Target, a 7TM-DISM receptor extracellular domain-containing protein from Campylobacterota (possibly one domain of it): MRLLFITFSLCIHLFGYDAFEIKSSLENFNSAPYTFYIQDKNNSLSSEDILTHQDLTQLKRNGQLANMLSPFWSRLEIKNGTDRIRHLILYNILPGTNYIDVYLYKNNTLEKKYLLGDMRKQSSKETLGRYAMFELLLEADAAYTIVSKVENYSIVNLSWILSDSNLFMTEESKKLGTVNNSVSIW

Starting minibinder, 94 residues: PPEVSDDEYAELVIEFKDTEAQFKRVAAIRAGEPPPPLGGADMPELSPAELLVKAKKNLARAKEQLARGADDQSAEVLQFMIDNFEAMIAILEQ

The two are predicted to dock like this:
Amino acid sequence: MRLLFITFSLCIHLFGYDAFEIKSSLENFNSAPYTFYIQDKNNSLSSEDILTHQDLTQLKRNGQLANMLSPFWSRLEIKNGTDRIRHLILYNILPGTNYIDVYLYKNNTLEKKYLLGDMRKQSSKETLGRYAMFELLLEADAAYTIVSKVENYSIVNLSWILSDSNLFMTEESKKLGTVNNSVSIW
Amino acid sequence: PPEVSDDEYAELVIEFKDTEAQFKRVAAIRAGEPPPPLGGADMPELSPAELLVKAKKNLARAKEQLARGADDQSAEVLQFMIDNFEAMIAILEQ
Repeated sequence: MRLLFITFSLCIHLFGYDAFEIKSSLENFNSAPYTFYIQDKNNSLSSEDILTHQDLTQLKRNGQLANMLSPFWSRLEIKNGTDRIRHLILYNILPGTNYIDVYLYKNNTLEKKYLLGDMRKQSSKETLGRYAMFELLLEADAAYTIVSKVENYSIVNLSWILSDSNLFMTEESKKLGTVNNSVSIW
Repeated sequence: PPEVSDDEYAELVIEFKDTEAQFKRVAAIRAGEPPPPLGGADMPELSPAELLVKAKKNLARAKEQLARGADDQSAEVLQFMIDNFEAMIAILEQ
């Protein structure tokens, strides 16, 4: 007699309910509707705490939040729903953010950490000035969780804008370059 | 009136950060202290009179955007910017 091996079909539903699934090319996709956050008032949380946290708040619009005297954490779950590797650029639209620590998880394992922000010596040479950005390679049919710790004076942005890397180099480079022109607008 | 676009709102937040950085420099100069750098952005230093004009323009923009309506999180940011622009203007007009 054979026993059933099905033990967690409901867990897939919960996981997929909050995750953004990539099924086509992306150009300037605002991930804020799929992003959740919490303020770390005591600076006591770890990225692992965020990975499994049950009481996060959904981010809205462009992911801007005010009064940032303490760190904020965000969690974004994404899945490459295609059968090919995806090369993405993720960037934050708020220039001059002091510190952004990014923790990339695949399944529950930390794969990579990125240290971004204007107060870090490496950020002064970023491709598009003061904008925090990083590259991400997503394996086919794989799920990832991006956990970010953001520290900034006054206003923070907790969302990532996602583009396929080839589309970012053509379109987003133009848009971020033209942000300098917005300072001179009427 | 149409709802504020994401680009309009993001631009104003950037303008707020730039205005805040300029104000900190003006305040330091008035106090006889070394002015802080302009936060890594390559932007021209503004006189107090130029900064006052910019702050008033951006205050009006923030009020207009809030009046058009926004979600709770964006409205809180807009109100935060309004309060801070008003404080900066009050100090600059002394």

The site comprised a target stretch from K60 to A66, loops around P95 and R130, and a patch at S154 and I155. The binder met it mainly with helices 1 and 3. All structures and binding effects here were computed, and none was tested by experiment.

## Round 1

V13->A shortened a helix 1 residue that rested against target Q64 and I155. The substitution was computed to be favorable and entered the parent sequence. A13 touched only Q64, while binder K17 gained contact with target I155, so the smaller side chain may have made room for its neighbor.

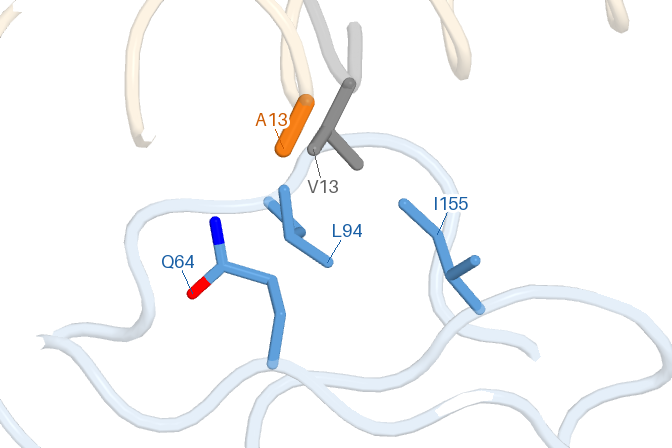
V13->A near target Q64, L94 and I155, with the old side chain gray, the new one orange and target residues blue. The close-ups each come from a single predicted structure, whose polar contacts are dashed; the text follows the consensus of the predictions, so the two can differ.

## Round 2

In F16->N/E20->R/M43->F, helix 1 residues F16 and E20 had respectively touched target I155 and hydrogen-bonded to S154, while loop residue M43 lay against target R130. Computed binding went down sharply, and the parent stayed. In a different pose, N16 hydrogen-bonded to target Y153 and S154, R20 met G96 and Y153, and F43 had no lasting partner. Lost hydrophobic cover on I155 may have contributed, but no substitution was isolated.

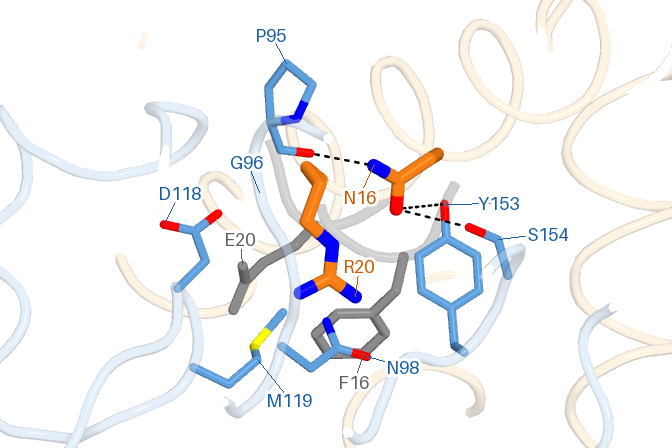
F16->N/E20->R near target G96, Y153 and S154, with the old binder superimposed on the new pose.

## Round 3

I14->L altered a helix 1 residue lying against target P95. The calculation disfavored it. Leucine still touched P95, leaving the decline unexplained by contacts, though isoleucine's branching may have fitted the proline ring better.

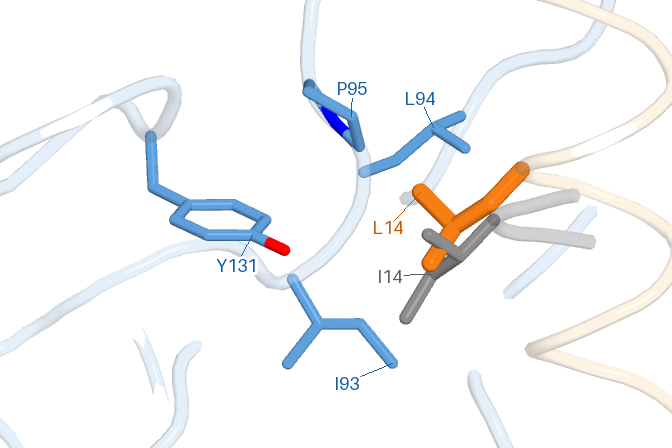
I14->L beside target I93, L94, P95 and Y131.

## Round 4

A13->V/E15->F/K17->Q changed helix 1, where A13 touched target Q64, E15 had no stable partner, and K17 lay along target L94, P95, G96 and I155. The set was predicted to diminish binding greatly and was dropped. The pose shifted: V13 added target L94 and I155, F15 reached S182 and W186, and Q17 hydrogen-bonded to N152 and the P95 and G96 backbone. Binder V4 and Y9 lost target R61. The new contacts apparently could not offset restoring valine and removing lysine's packing.

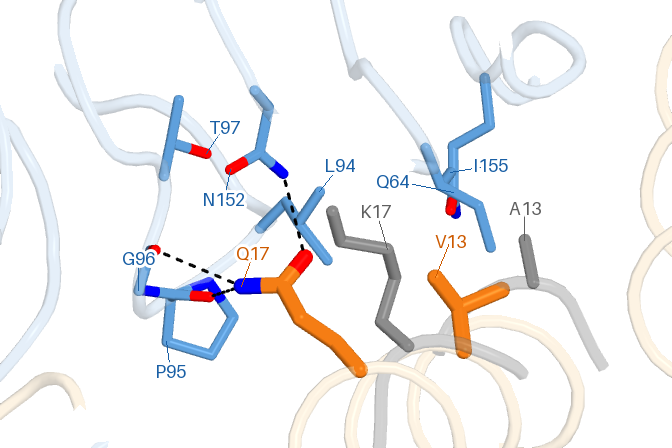
K17->Q/A13->V near target Q64, L94, P95, G96, N152 and I155.

## Round 5

M43->I replaced the loop methionine resting on target R130. Computed binding was essentially unchanged, and the parent kept methionine. Isoleucine made the same contact, suggesting that either aliphatic shape sufficed.

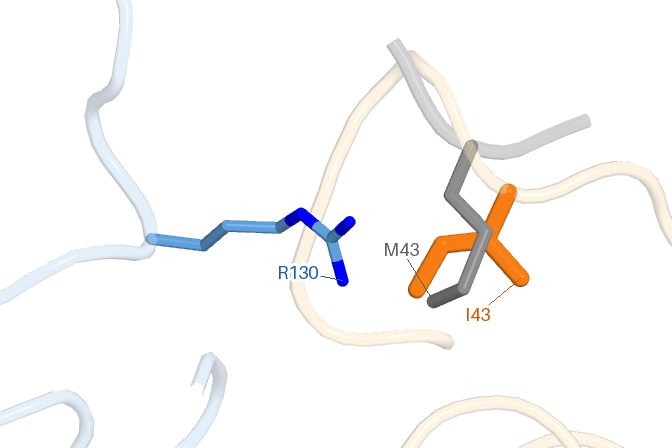
M43->I beside target R130.

## Round 6

Y9->E put an acid in helix 1 where tyrosine touched target R61 and Q64. The calculation was indifferent, so Y9 stayed. E9 formed a salt bridge with R61, perhaps just repaying the lost ring packing.

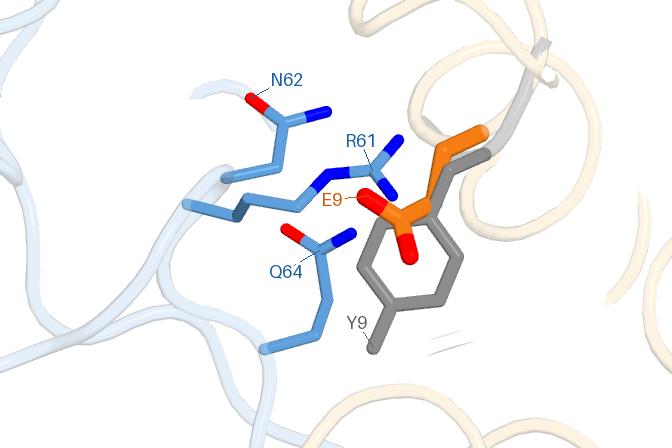
Y9->E near target R61, N62 and Q64.

## Round 7

K17->E reversed the charge of the residue spanning target L94, P95, G96 and I155. The variant was inferior by the score. E17 kept I155 and hydrogen-bonded to target S154 but left the L94 to G96 loop, which probably preferred a long, positive side chain.

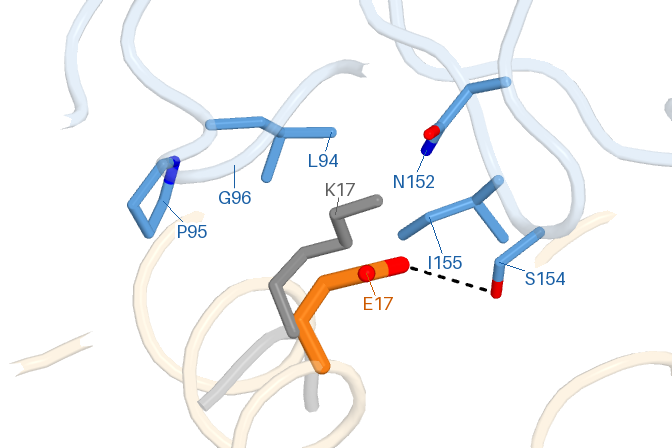
K17->E near target L94, P95, G96, S154 and I155.

## Round 8

D42->N neutralized a binder loop residue with no persistent target contact. Predicted binding held level, and the substitution was not kept. Asparagine found no partner either, so this charge seemed unimportant.

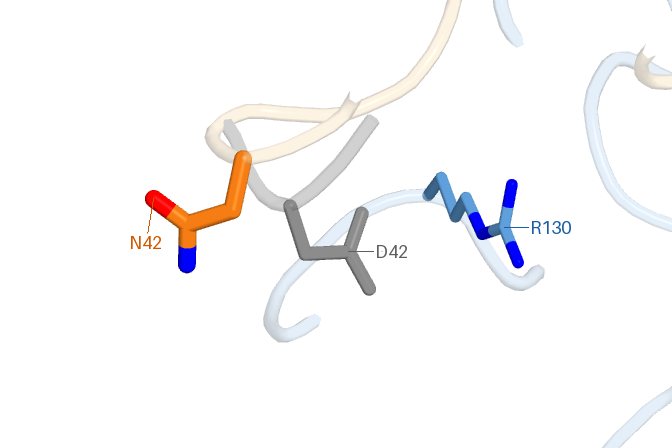
D42->N with target R130.

## Round 9

A10->S added a hydroxyl to a helix 1 residue that only grazed target N62, Q64 and I93. It was computed to be neutral and was left out. S10 hydrogen-bonded to N62, but binder K17 lost target L94. Such a bond may gain little when it replaces bonds to water.

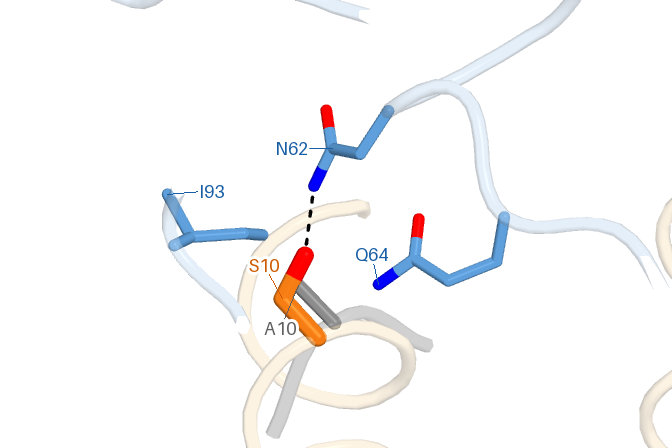
A10->S near target N62, Q64 and I93.

## Round 10

Q73->E changed a helix 3 residue that touched target K60 and L65 and hydrogen-bonded to the Q58 and K60 backbone. The calculation showed no real preference, and glutamine remained. E73 retained only L65, suggesting that those hydrogen bonds were dispensable.

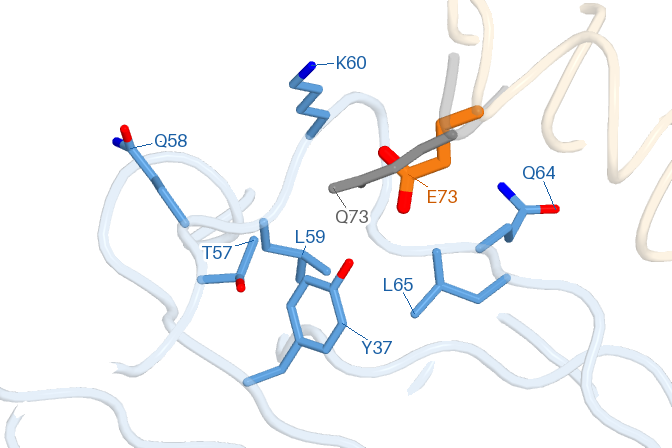
Q73->E near target Q58, K60 and L65.

## Round 11

Y9->L/K57->A/S74->D involved all three helices. Y9 had touched target R61 and Q64, K57 had no regular partner, and S74 brushed target R61. The combination was predicted to boost binding, and all three substitutions joined the parent sequence.

L9 settled against target N62 and Q64, and A57 stayed uninvolved. D74 formed a salt bridge with target K60 and a hydrogen bond with N62, while binder D6 traded its salt bridge to target R61 for packing and a hydrogen bond to N62. An acid plausibly suited this basic loop, although no single substitution could be credited.

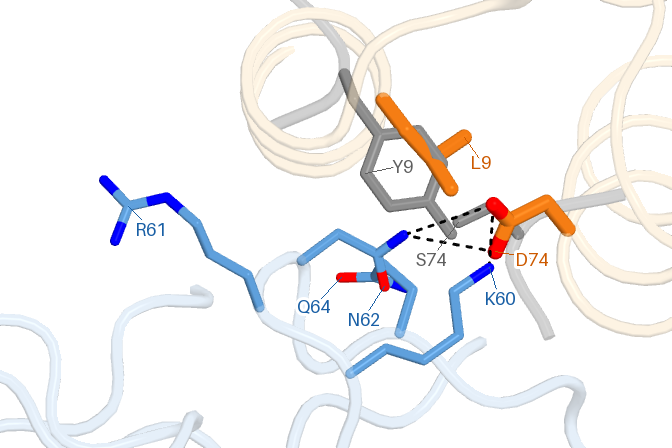
Y9->L/S74->D near target K60, R61, N62 and Q64.

## Round 12

A41->D/Q73->H/V77->L changed a loop alanine without a steady partner and two helix 3 residues. Q73 had hydrogen-bonded to the target Q64 backbone, and V77 touched target Q64, L65 and A66. The set was computed to be unfavorable and was discarded. D41 stayed free, H73 lay against target K60 and L65, and L77 exchanged L65 for I155. Binder L9 lost target Q64, hinting at crowding by the larger residues.

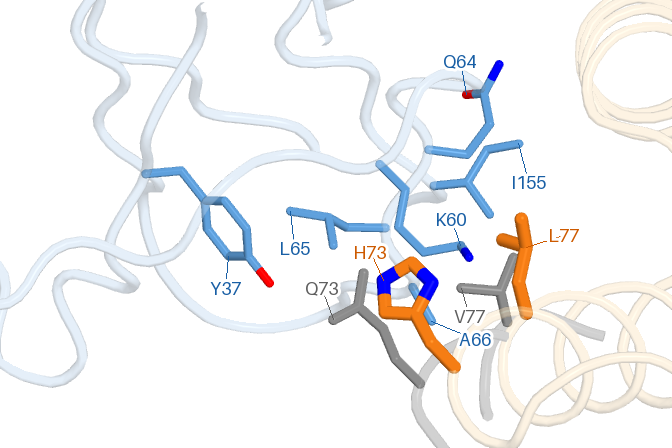
V77->L/Q73->H near target K60, Q64, L65, A66 and I155.

## Round 13

In K17->M/G40->A/D71->M, K17 had spanned target L94 to G96 and I155, with hydrogen bonds to G96 and R130. Among the binder's loop residues, G40 skimmed target G129 and R130, and D71 formed a salt bridge with target K60. The calculation strongly disfavored the set, and the parent stood. The pose moved, M17 kept only P95, A40 remained marginal, and M71 scarcely reached K60. Removing two charged anchors together was a likely cause.

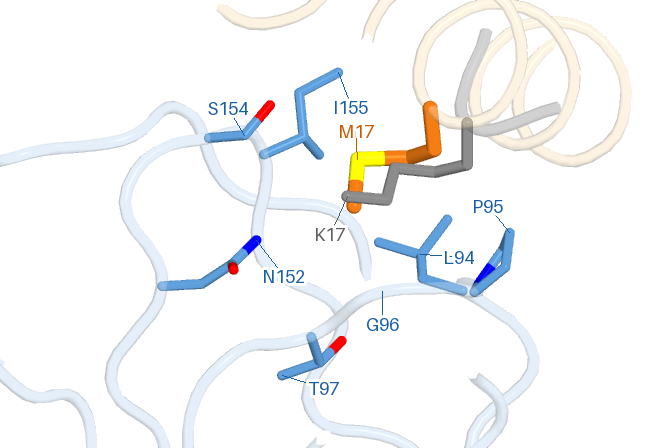
K17->M near target L94, P95, G96 and I155.

## Round 14

F80->V shrank a helix 3 residue touching target N67, S154 and I155. Computed binding went up, and valine entered the parent sequence. V80 kept S154 and I155. Binder F16 gained target S154, and binder Q73 reached target Y37 and L65, although binder E20 lost its hydrogen bond to S154. The smaller side chain may have let the helices seat better.

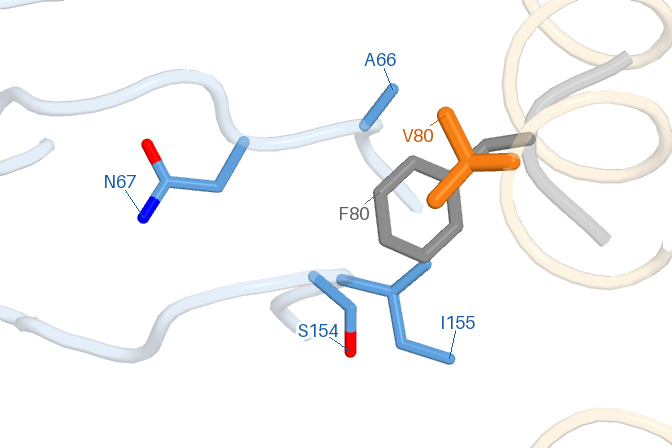
F80->V near target A66, N67, S154 and I155.

## Round 15

K17->H placed a ring where lysine ran along target L94 to G96 and I155 and hydrogen-bonded to G96 and R130. It was predicted to diminish binding and was not adopted. H17 kept L94, P95 and I155 and bonded to the P95 backbone, but lost G96 and R130. Histidine probably lacked lysine's reach and dependable charge.

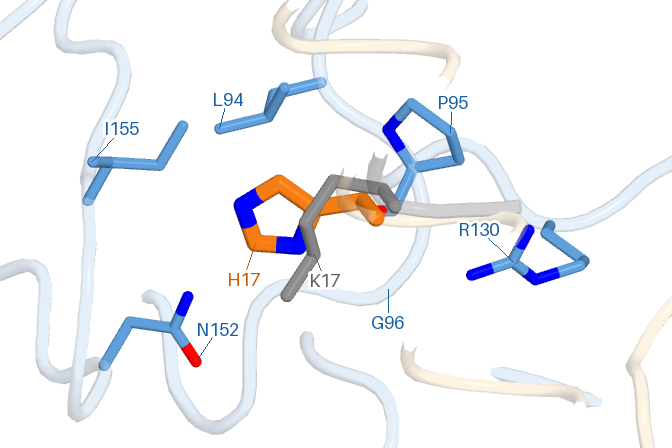
K17->H near target L94, P95, G96, R130 and I155.

## Round 16

L38->A trimmed a binder loop residue with a backbone hydrogen bond to target R130. The variant was about equal by the score, so leucine stayed. A38 had no lasting contact, implying that the bond contributed little.

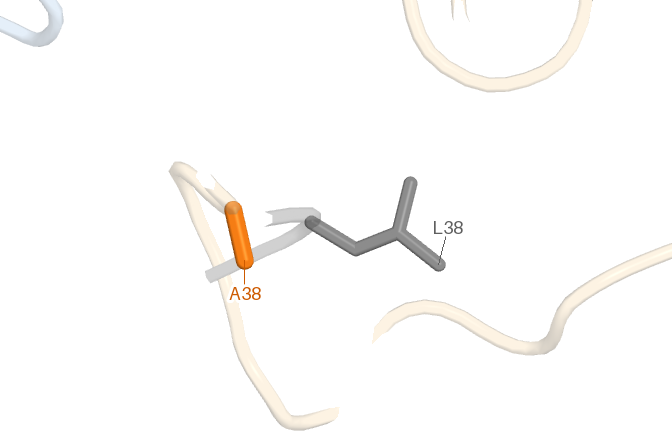
L38->A, with no target residue close enough to be drawn.

## Final design and target preferences

The best design, from round 14, carried Y9->L/V13->A/K57->A/S74->D/F80->V. It was computed to be far superior to the start, with a confidently predicted interface.

Final sequence: PPEVSDDELAELAIEFKDTEAQFKRVAAIRAGEPPPPLGGADMPELSPAELLVKAKANLARAKEQLARGADDQDAEVLQVMIDNFEAMIAILEQ

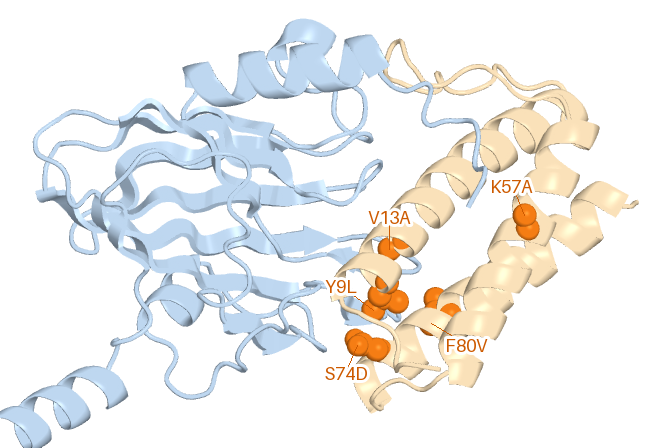
The final complex, with the target pale blue, the binder pale orange and side chains differing from the start as orange spheres.

The predictions favored compact hydrophobic residues at the center: binder A13 against target Q64, and V80 against target S154 and I155. Binder F16 and V77 completed this surface, though they were changed only in combinations. Along the target's L94 to G96 loop, the calculation preferred binder I14 and especially K17, whose every replacement, alone or combined, lowered predicted binding.

Acids faced the basic edges in the best model, with binder D71 and D74 at target K60 and binder D18 at target R130. Nearby, binder D6 and L9 lay against target N62. The predictions argued against extra bulk at binder positions 13 and 80, leucine at 14, and giving up K17. They offered little reward for an isolated new polar contact at 9 or 10, or for the single substitutions tried in the binder's loop at 38, 42 and 43.